# Shaping a minibinder against a bacterial PIN domain protein

A phenylalanine wedged between a proline and an aspartate marks this site on a bacterial PIN domain-containing protein. Acidic residues lie around it, and a neighboring helix displays leucines and an isoleucine before ending in a cluster of arginines.

Target sequence: MERAGVKYLLDTAVWINGVTLPEVLPQRIRRVLAKEDLKALCSVSLLETAILYRLRRLEFEGTLPDLFAAGLSADLRLVELTPAIAARTNELPQDFPGDPFDRTIVATAAVLNLRLITADSAIRDSRSCAVVYYPFKPSRART

Starting 80-residue minibinder: QIDPDGPLRFERPEDFFAAADAFLATYPELSDDEFPDVGADLYFELRALFRRYAGDPEIDARLWLYHIRLISAFFSRDQQ

Folding the sequences together gives this model.
């Protein structure tokens, strides 16, 4: 029990929204994110965040290091790429419905036996790892 | 905010490939306001295409190539 504290892997969007716009996440997901030492993030999500920052698609007032400082708290386990995870990316189904970042994140969840929190219904339906699914709901636009 | 199930903007993947090729050829000359908007539109469309054409190995192989090329372009533009 103590050794297996981490239970959830956040996909990139879940982590970004948890830091920058938590109201778009359902309350049941926000409650999971509030629990100590139960969540992990794949290091490739940091690179994907940097891409979104470069493309001015983050809702965050600050620098990218400020975002990382805000979102990489002591209770979030950052998971690095390993040989086992890299090998698993090659074993995902031929019809896996994700880009290279999605492929790495799903492989991480599968190797570490973590439940991936995601709003991506195609990844859920691929059954390539255990999933906590929630439907995406956009924030209300300001007119 | 990111909608993983968002709609495709191009009717055919060939139209995306043409738009991506045009961006890759011209991105150093795009204005500082245009570059991130065009880049983001292509990046999100690419993510949707990976879902739509899962199981099509010819299209999937091309999408992997554009993923690399677009990301390389996003970081090759000098920004202050």
């Amino acid at each position: 029990m103590e050794r297996a504290g981490v239970k959830y892997l956040l996909d990139t969007a879940v982590w970004i929204n948890g830091v920058t716009l938590p109201e778009v996440l359902p309350q049941r997901i926000r409650r999971v994110l509030a629990k100590e030492d139960l969540k992990a993030l794949c290091s490739v999500s940091l690179l994907e965040t940097a891409i979104l920052y470069r493309l001015r698609r983050l809702e965050f007032e600050g620098t990218l290091p400020d975002l990382f400082a805000a979102g990489l708290s002591a209770d979030l386990r950052l998971v690095e790429l390993t040989p086992a995870i890299a090998a698993r990316t090659n074993e995902l189904p031929q019809d896996f419905p994700g880009d290279p970042f999605d492929r790495t994140i799903v492989a991480t969840a599968a190797v570490l036996n973590l439940r991936l929190i995601t709003a991506d219904s195609a990844i859920r339906d691929s059954r390539s790892c255990a999933v906590v699914y929630y439907p995406f709901k956009p924030s209300r636009a300001r007119t | 905010q990111i909608d993983p199930d968002g709609p495709l903007r191009f009717e055919r993947p060939e139209d995306f490939f043409a738009a991506a090729d045009a961006f890759l050829a011209t991105y150093p000359e795009l204005s500082d306001d245009e570059f991130p908007d065009v880049g983001a539109d292509l990046y999100f469309e690419l993510r949707a295409l990976f879902r739509r054409y899962a199981g099509d190995p010819e299209i999937d192989a091309r999408l992997w190539l554009y993923h690399i090329r677009l990301i390389s372009a996003f970081f090759s533009r000098d920004q202050q």

All structures and changes in binding here came from computation, not experiment. Substitutions were always in the binder, and each mutant was compared with the parent, the best design up to that point.

## 1. Ala40→Gln + Ala54→Met + Trp64→Tyr

This mutant was a far poorer predicted binder, and the starting design remained the parent. Ala40 had rested against target Leu55 and Arg57, Ala54 against target Asp95 and Pro97, and Trp64 against target Pro100 and Arg103. Enlarging the alanines may have crowded the interface, but the modelled complex was too uncertain to tell.

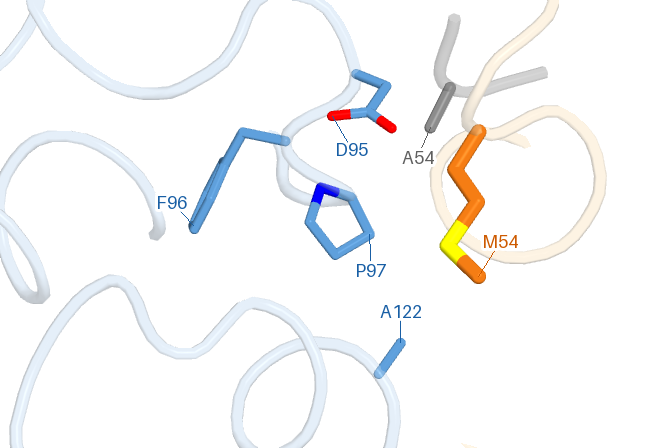
Ala54→Met near target Asp95, Phe96 and Pro97, with the old side chain gray, the new one orange and target residues blue. Throughout, dashed lines are the polar contacts of just the one model drawn; the discussion ignores those that don't recur across predictions.

## 2. Ile2→Leu + Pro4→Arg + Leu46→Val

Predicted binding was weaker. Leu2 added a contact with target Leu52, while position 46 made no lasting contact either way. Arg4 formed a salt bridge to target Asp102 but gave up proline's seat against target Ala119, Asp120 and Phe136. Binder Asp5 and Tyr43 also lost hydrogen bonds, so the new ion pair may not have repaid the disruption.

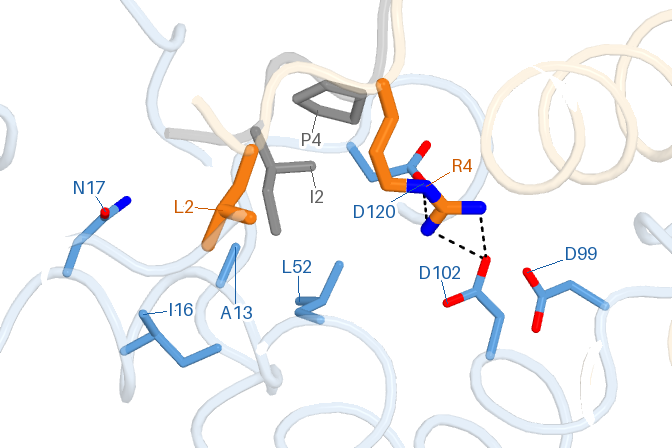
Ile2→Leu and Pro4→Arg near target Ala13, Leu52, Asp102 and Asp120.

## 3. Arg47→Tyr + Arg51→Gly + Arg77→Ala

These substitutions were expected to reduce affinity. Tyr47 hydrogen-bonded to target Asp120 but could not replace arginine's salt bridges to target Asp99 and Asp102. Gly51 left target Ala122 and only grazed Pro97, while Ala77 kept the backbone hydrogen bond to target Arg54. Removing positive charge from an acidic patch was a plausible cost, as was putting flexible glycine in a helix.

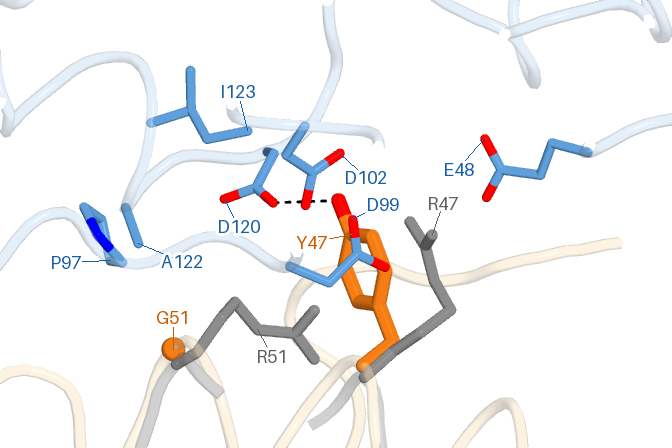
Arg47→Tyr and Arg51→Gly near target Pro97, Asp99, Asp102 and Asp120.

## 4. Gln1→Arg + Arg51→Asp + Ile71→Glu

Predicted binding was much weaker. Asp51 brought a negative charge close to target Asp120. Glu71 stayed against target Ile51 but lost Phe101, putting a carboxylate where a hydrocarbon had fitted. Arg1 left target Pro138 and Ser139 for a backbone hydrogen bond with target Arg57. Either new acid could have been costly.

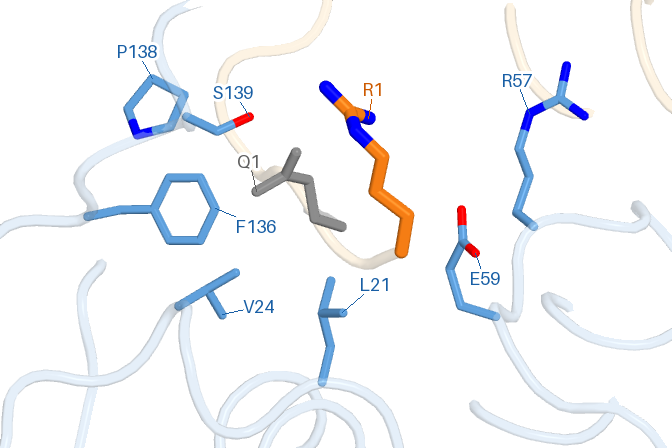
Gln1→Arg among target Arg57, Pro138 and Ser139.

## 5. Asp32→Glu + Pro36→Thr + Arg77→Lys

This mutant was a better predicted binder and became the parent. Asp32 had made a backbone hydrogen bond with target Arg56, whereas the longer Glu32 formed salt bridges to target Arg54 and Arg56. Thr36 kept proline's contacts with target Leu55 and Arg56, Lys77 kept its backbone hydrogen bond, and binder Phe35 now met target Arg54. Better charge pairing was a likely contributor, though no substitution was tested alone.

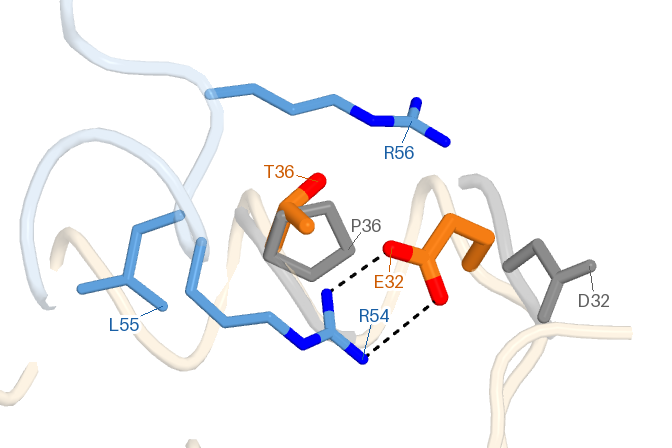
Pro36→Thr and Asp32→Glu beside target Arg54, Leu55 and Arg56.

## 6. Pro4→Ala + Phe44→Arg + Arg51→Lys

The combination was predicted to weaken binding. Phe44 had covered target Leu52 and Arg57, but Arg44 instead set a positive charge beside that arginine. Ala4 merely brushed target Phe136, and binder Asp5 lost its hydrogen bond to target Ser121. These losses apparently outweighed a new salt bridge from Lys51 to target Asp120.

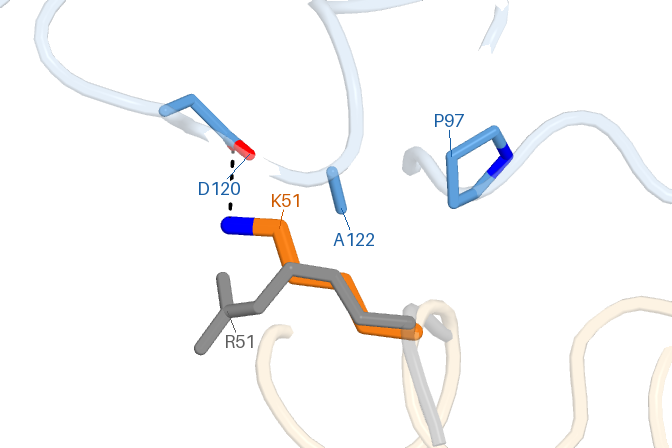
Arg51→Lys near target Pro97, Asp120 and Ala122.

## 7. Gln1→Met + Asp5→Glu + Phe75→Leu

Predicted binding was essentially unchanged, so the parent stayed. Met1 traded a hydrogen bond to target Ser139 for contact with target Val24, and Glu5 still hydrogen-bonded to target Ser121. Leu75 retained target Ile51 but no longer reached Leu47 or Ala50. Small gains and losses may have cancelled.

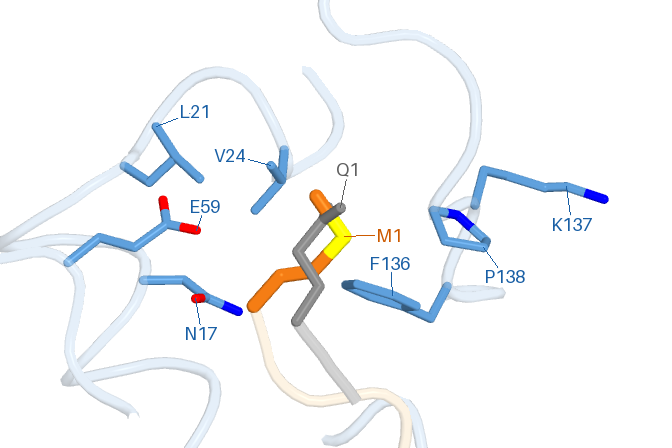
Gln1→Met near target Val24, Phe136 and Pro138.

## 8. Gln1→Met + Arg47→Lys + Gln79→Pro

These substitutions were expected to enhance affinity, and all were carried into the new parent. This time Met1 moved from glutamine's place near target Phe136 onto target Ala13, Ile16 and Leu52, a nonpolar patch suited to its flexible side chain. Lys47 preserved the salt bridges to target Glu48, Asp99 and Asp102, and Pro79 stayed against target Arg54. Met1's new seat may have helped, but mutant 7 had the same substitution without a net gain.

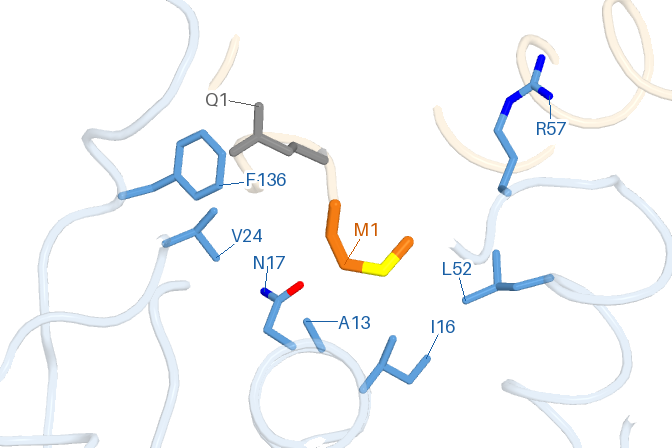
Gln1→Met near target Ala13, Ile16, Leu52 and Phe136.

## 9. His67→Phe + Ile68→Leu + Ile71→Ser

The result was a poorer predicted binder. Phe67 kept target Pro100 and Phe101 but lost Asp99. Ser71 lost target Phe101 and scarcely reached Ile51, while position 68 remained without a stable contact. As with Glu71 earlier, a polar side chain seemed a poor substitute for isoleucine between these hydrophobic residues.

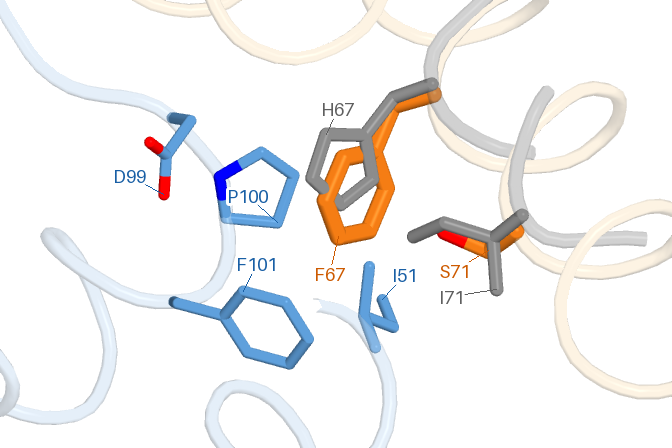
His67→Phe and Ile71→Ser near target Ile51, Asp99, Pro100 and Phe101.

## 10. Met1→Pro + Gly39→Asn + Tyr43→Val

Predicted binding was far weaker, and the binder could not be placed reliably. In the parent, Tyr43 had hydrogen-bonded to target Glu48 while lying across target Ile51, Leu52 and Leu55. Valine has neither that reach nor a hydroxyl. Replacing Met1 on its nonpolar patch, or enlarging Gly39 near target Leu55, could also have contributed.

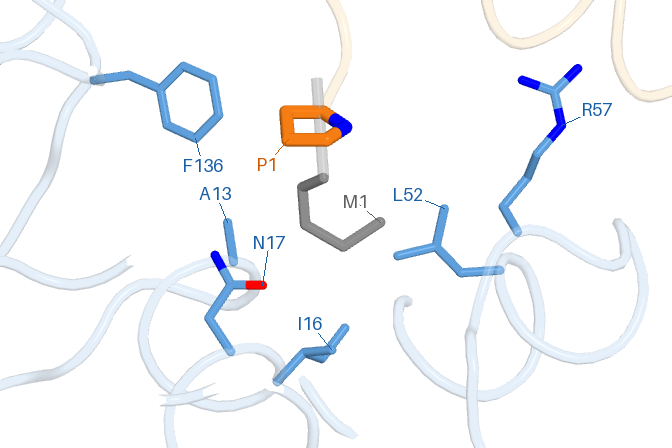
Met1→Pro near target Ala13, Ile16 and Leu52.

## 11. Met1→Ser + Glu32→Trp + Tyr43→Met

This set was expected to reduce affinity sharply. Met43 preserved tyrosine's hydrophobic contacts but lost the hydrogen bond to target Glu48. Trp32 touched target Arg56 but forfeited the salt bridges, and Ser1 left the nonpolar patch for glancing contacts. Keeping position 43 hydrophobic was not enough to offset these combined losses.

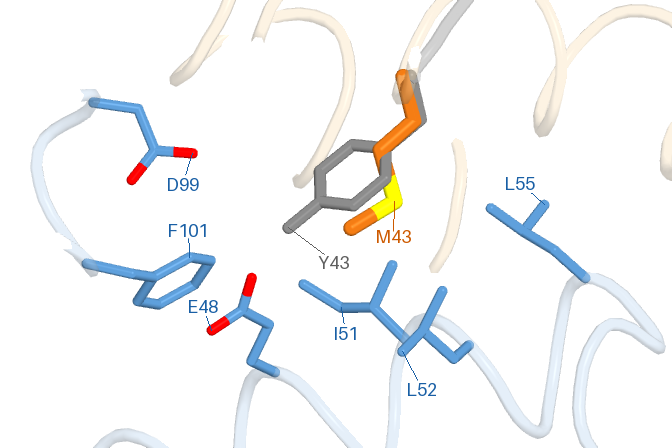
Tyr43→Met near target Glu48, Ile51, Leu52 and Leu55.

## 12. Met1→Val + Phe75→Met + Asp78→Tyr

Predicted binding was weaker than the parent's. The shorter Val1 no longer occupied the patch at target Ala13, Ile16 and Leu52, and Met75 kept target Leu47 but lost Ala50 and Ile51. Tyr78 gained a backbone hydrogen bond with target Arg54 as binder Phe74 lost its own. Reduced hydrophobic coverage was a reasonable explanation.

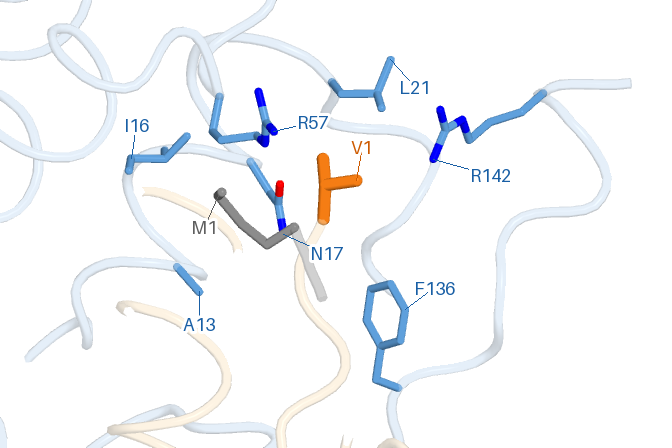
Met1→Val near target Ala13, Ile16, Leu21 and Phe136.

## 13. Pro4→Ala + Gly39→Asn + Tyr43→Asp

This was a much poorer predicted binder, with no trustworthy model of the complex. In tyrosine's place, Asp43 would have put a negative charge near target Glu48 and left the neighboring leucines uncovered. However, Ala4 and Asn39 had each appeared in an earlier setback, so the cause remained unresolved.

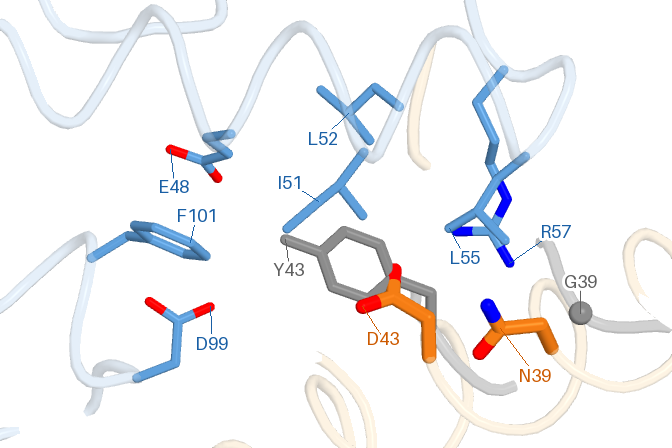
Tyr43→Asp and Gly39→Asn near target Glu48, Leu52 and Leu55.

## 14. Asp3→Arg + Lys47→Arg + Trp64→Ala

Together these were predicted to weaken binding. Arg3 still touched target Phe136, and Arg47 made the same salt bridges as lysine. Ala64, however, lost tryptophan's contacts with target Pro100 and Arg103, and binder Asp5 let go of target Ser121. Removing the broad indole ring was the most obvious suspect.

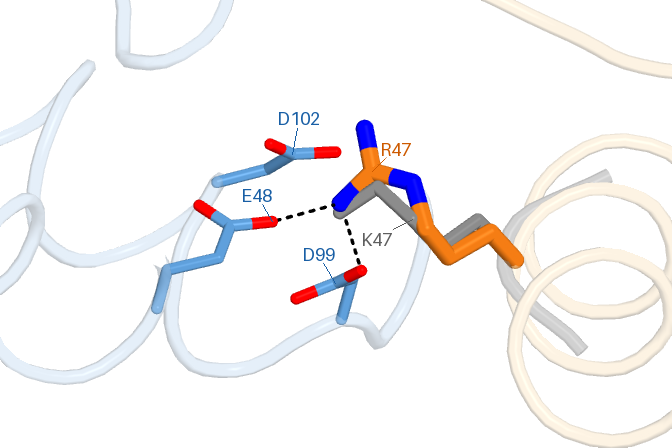
Lys47→Arg facing target Glu48, Asp99 and Asp102.

## 15. Gly39→Tyr + Arg51→Gln + Phe74→Ile

A large reduction in affinity was expected. Gln51 turned the parent's salt bridge to target Asp120 into a hydrogen bond, and binder Asp3 and Pro4 lost contacts. Yet Tyr39 made firmer contact with target Leu55, and Ile74 kept phenylalanine's partners, target Ile51, Arg54 and Leu55. The contacts did not fully explain so large a drop.

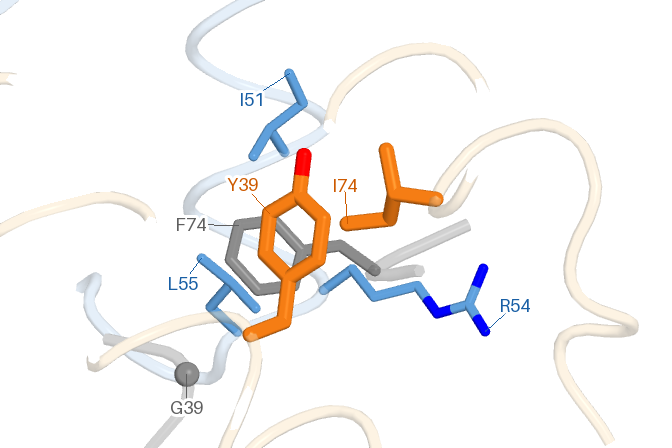
Phe74→Ile and Gly39→Tyr beside target Ile51, Arg54 and Leu55.

## 16. Pro4→Lys + Gly55→Asn + His67→Tyr

This mutant was a poorer predicted binder. Tyr67 retained histidine's contacts with target Asp99, Pro100 and Phe101, and Asn55, like glycine, only skimmed target Asp95. Lys4 made no lasting contact, and binder Asp5 again lost its hydrogen bonds to target Ser121. Proline's rigid ring may have been holding this loop in position.

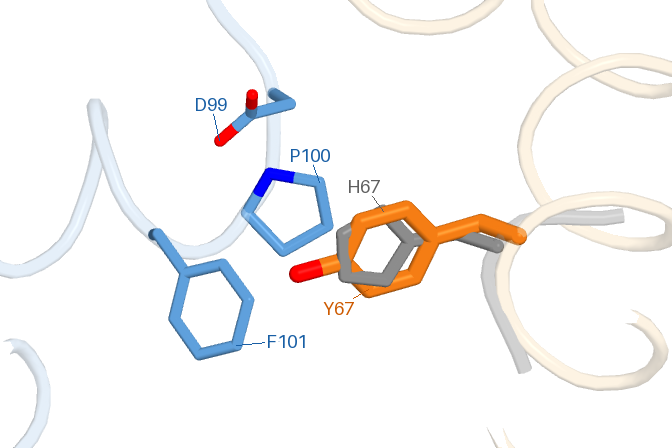
His67→Tyr beside target Asp99, Pro100 and Phe101.

## 17. Phe50→Met + Arg51→Tyr + Phe74→Asn

Predicted binding was substantially weaker. Met50 kept target Gly98 and Asp99 but lost Pro100, and Asn74 lost target Ile51 and the backbone hydrogen bond to target Arg54. Tyr51 hydrogen-bonded to target Asp102 and Asp120 but gave up the salt bridge. The new hydrogen bonds apparently could not make up for the lost phenyl rings and positive charge.

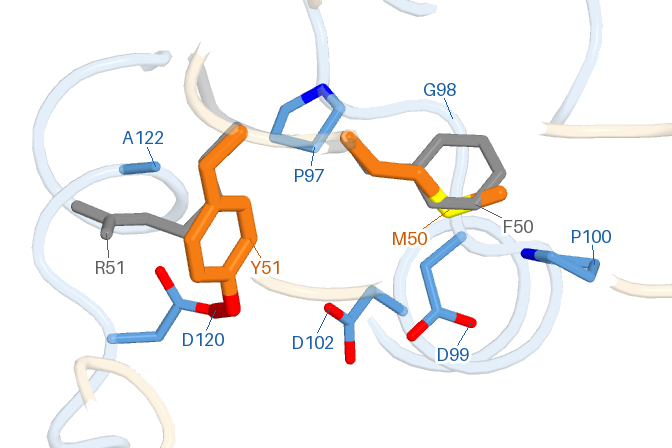
Arg51→Tyr and Phe50→Met near target Pro100, Asp102 and Asp120.

## What this target wants from a binder

The best design was mutant 8, a better predicted binder than the start, with a confidently modelled interface. It carried Gln1→Met + Asp32→Glu + Pro36→Thr + Arg47→Lys + Arg77→Lys + Gln79→Pro.

Final sequence: MIDPDGPLRFERPEDFFAAADAFLATYPELSEDEFTDVGADLYFELKALFRRYAGDPEIDARLWLYHIRLISAFFSKDPQ

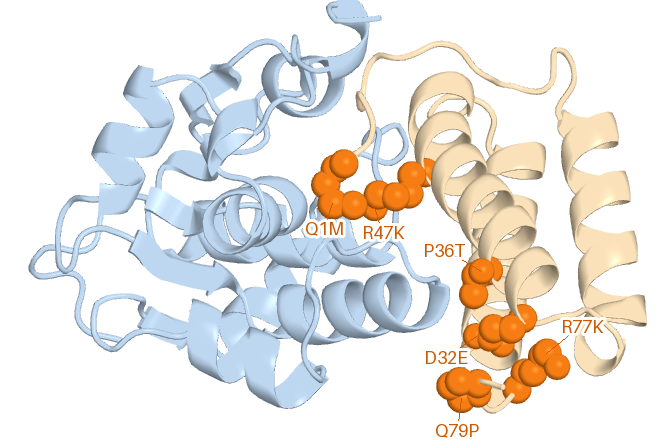
The final complex, with the target pale blue, the binder pale orange and side chains that differ from the start as orange spheres.

Because substitutions came in groups, the preferences at individual positions are inferences. The predictions favored a hydrophobic center, with binder Tyr43, Phe44, Ile71 and Phe74 covering target Ile51, Leu52, Leu55 and Phe101, and Tyr43 also hydrogen-bonding to target Glu48. Binder Phe50, Trp64 and His67 supplied rings around target Pro100.

They also favored matched charges on either side. Binder Glu32, Asp33 and Asp37 faced target Arg54, Arg56 and Arg57. Lysine or arginine at binder position 47 paired with target Glu48, Asp99 and Asp102, while binder Arg51 met target Asp120. At the binder's N-terminus, the favored arrangement had Met1 on a nonpolar patch, a rigid Pro4, and an acidic residue at position 5 hydrogen-bonding to target Ser121.

The predictions argued against polar residues at binder positions 71 and 74, replacing Tyr43 or Pro4, shrinking Trp64, enlarging Gly39, and placing like charges beside target Arg57 or Asp120. A new salt bridge or hydrogen bond did not improve predicted binding when it came with the loss of established packing.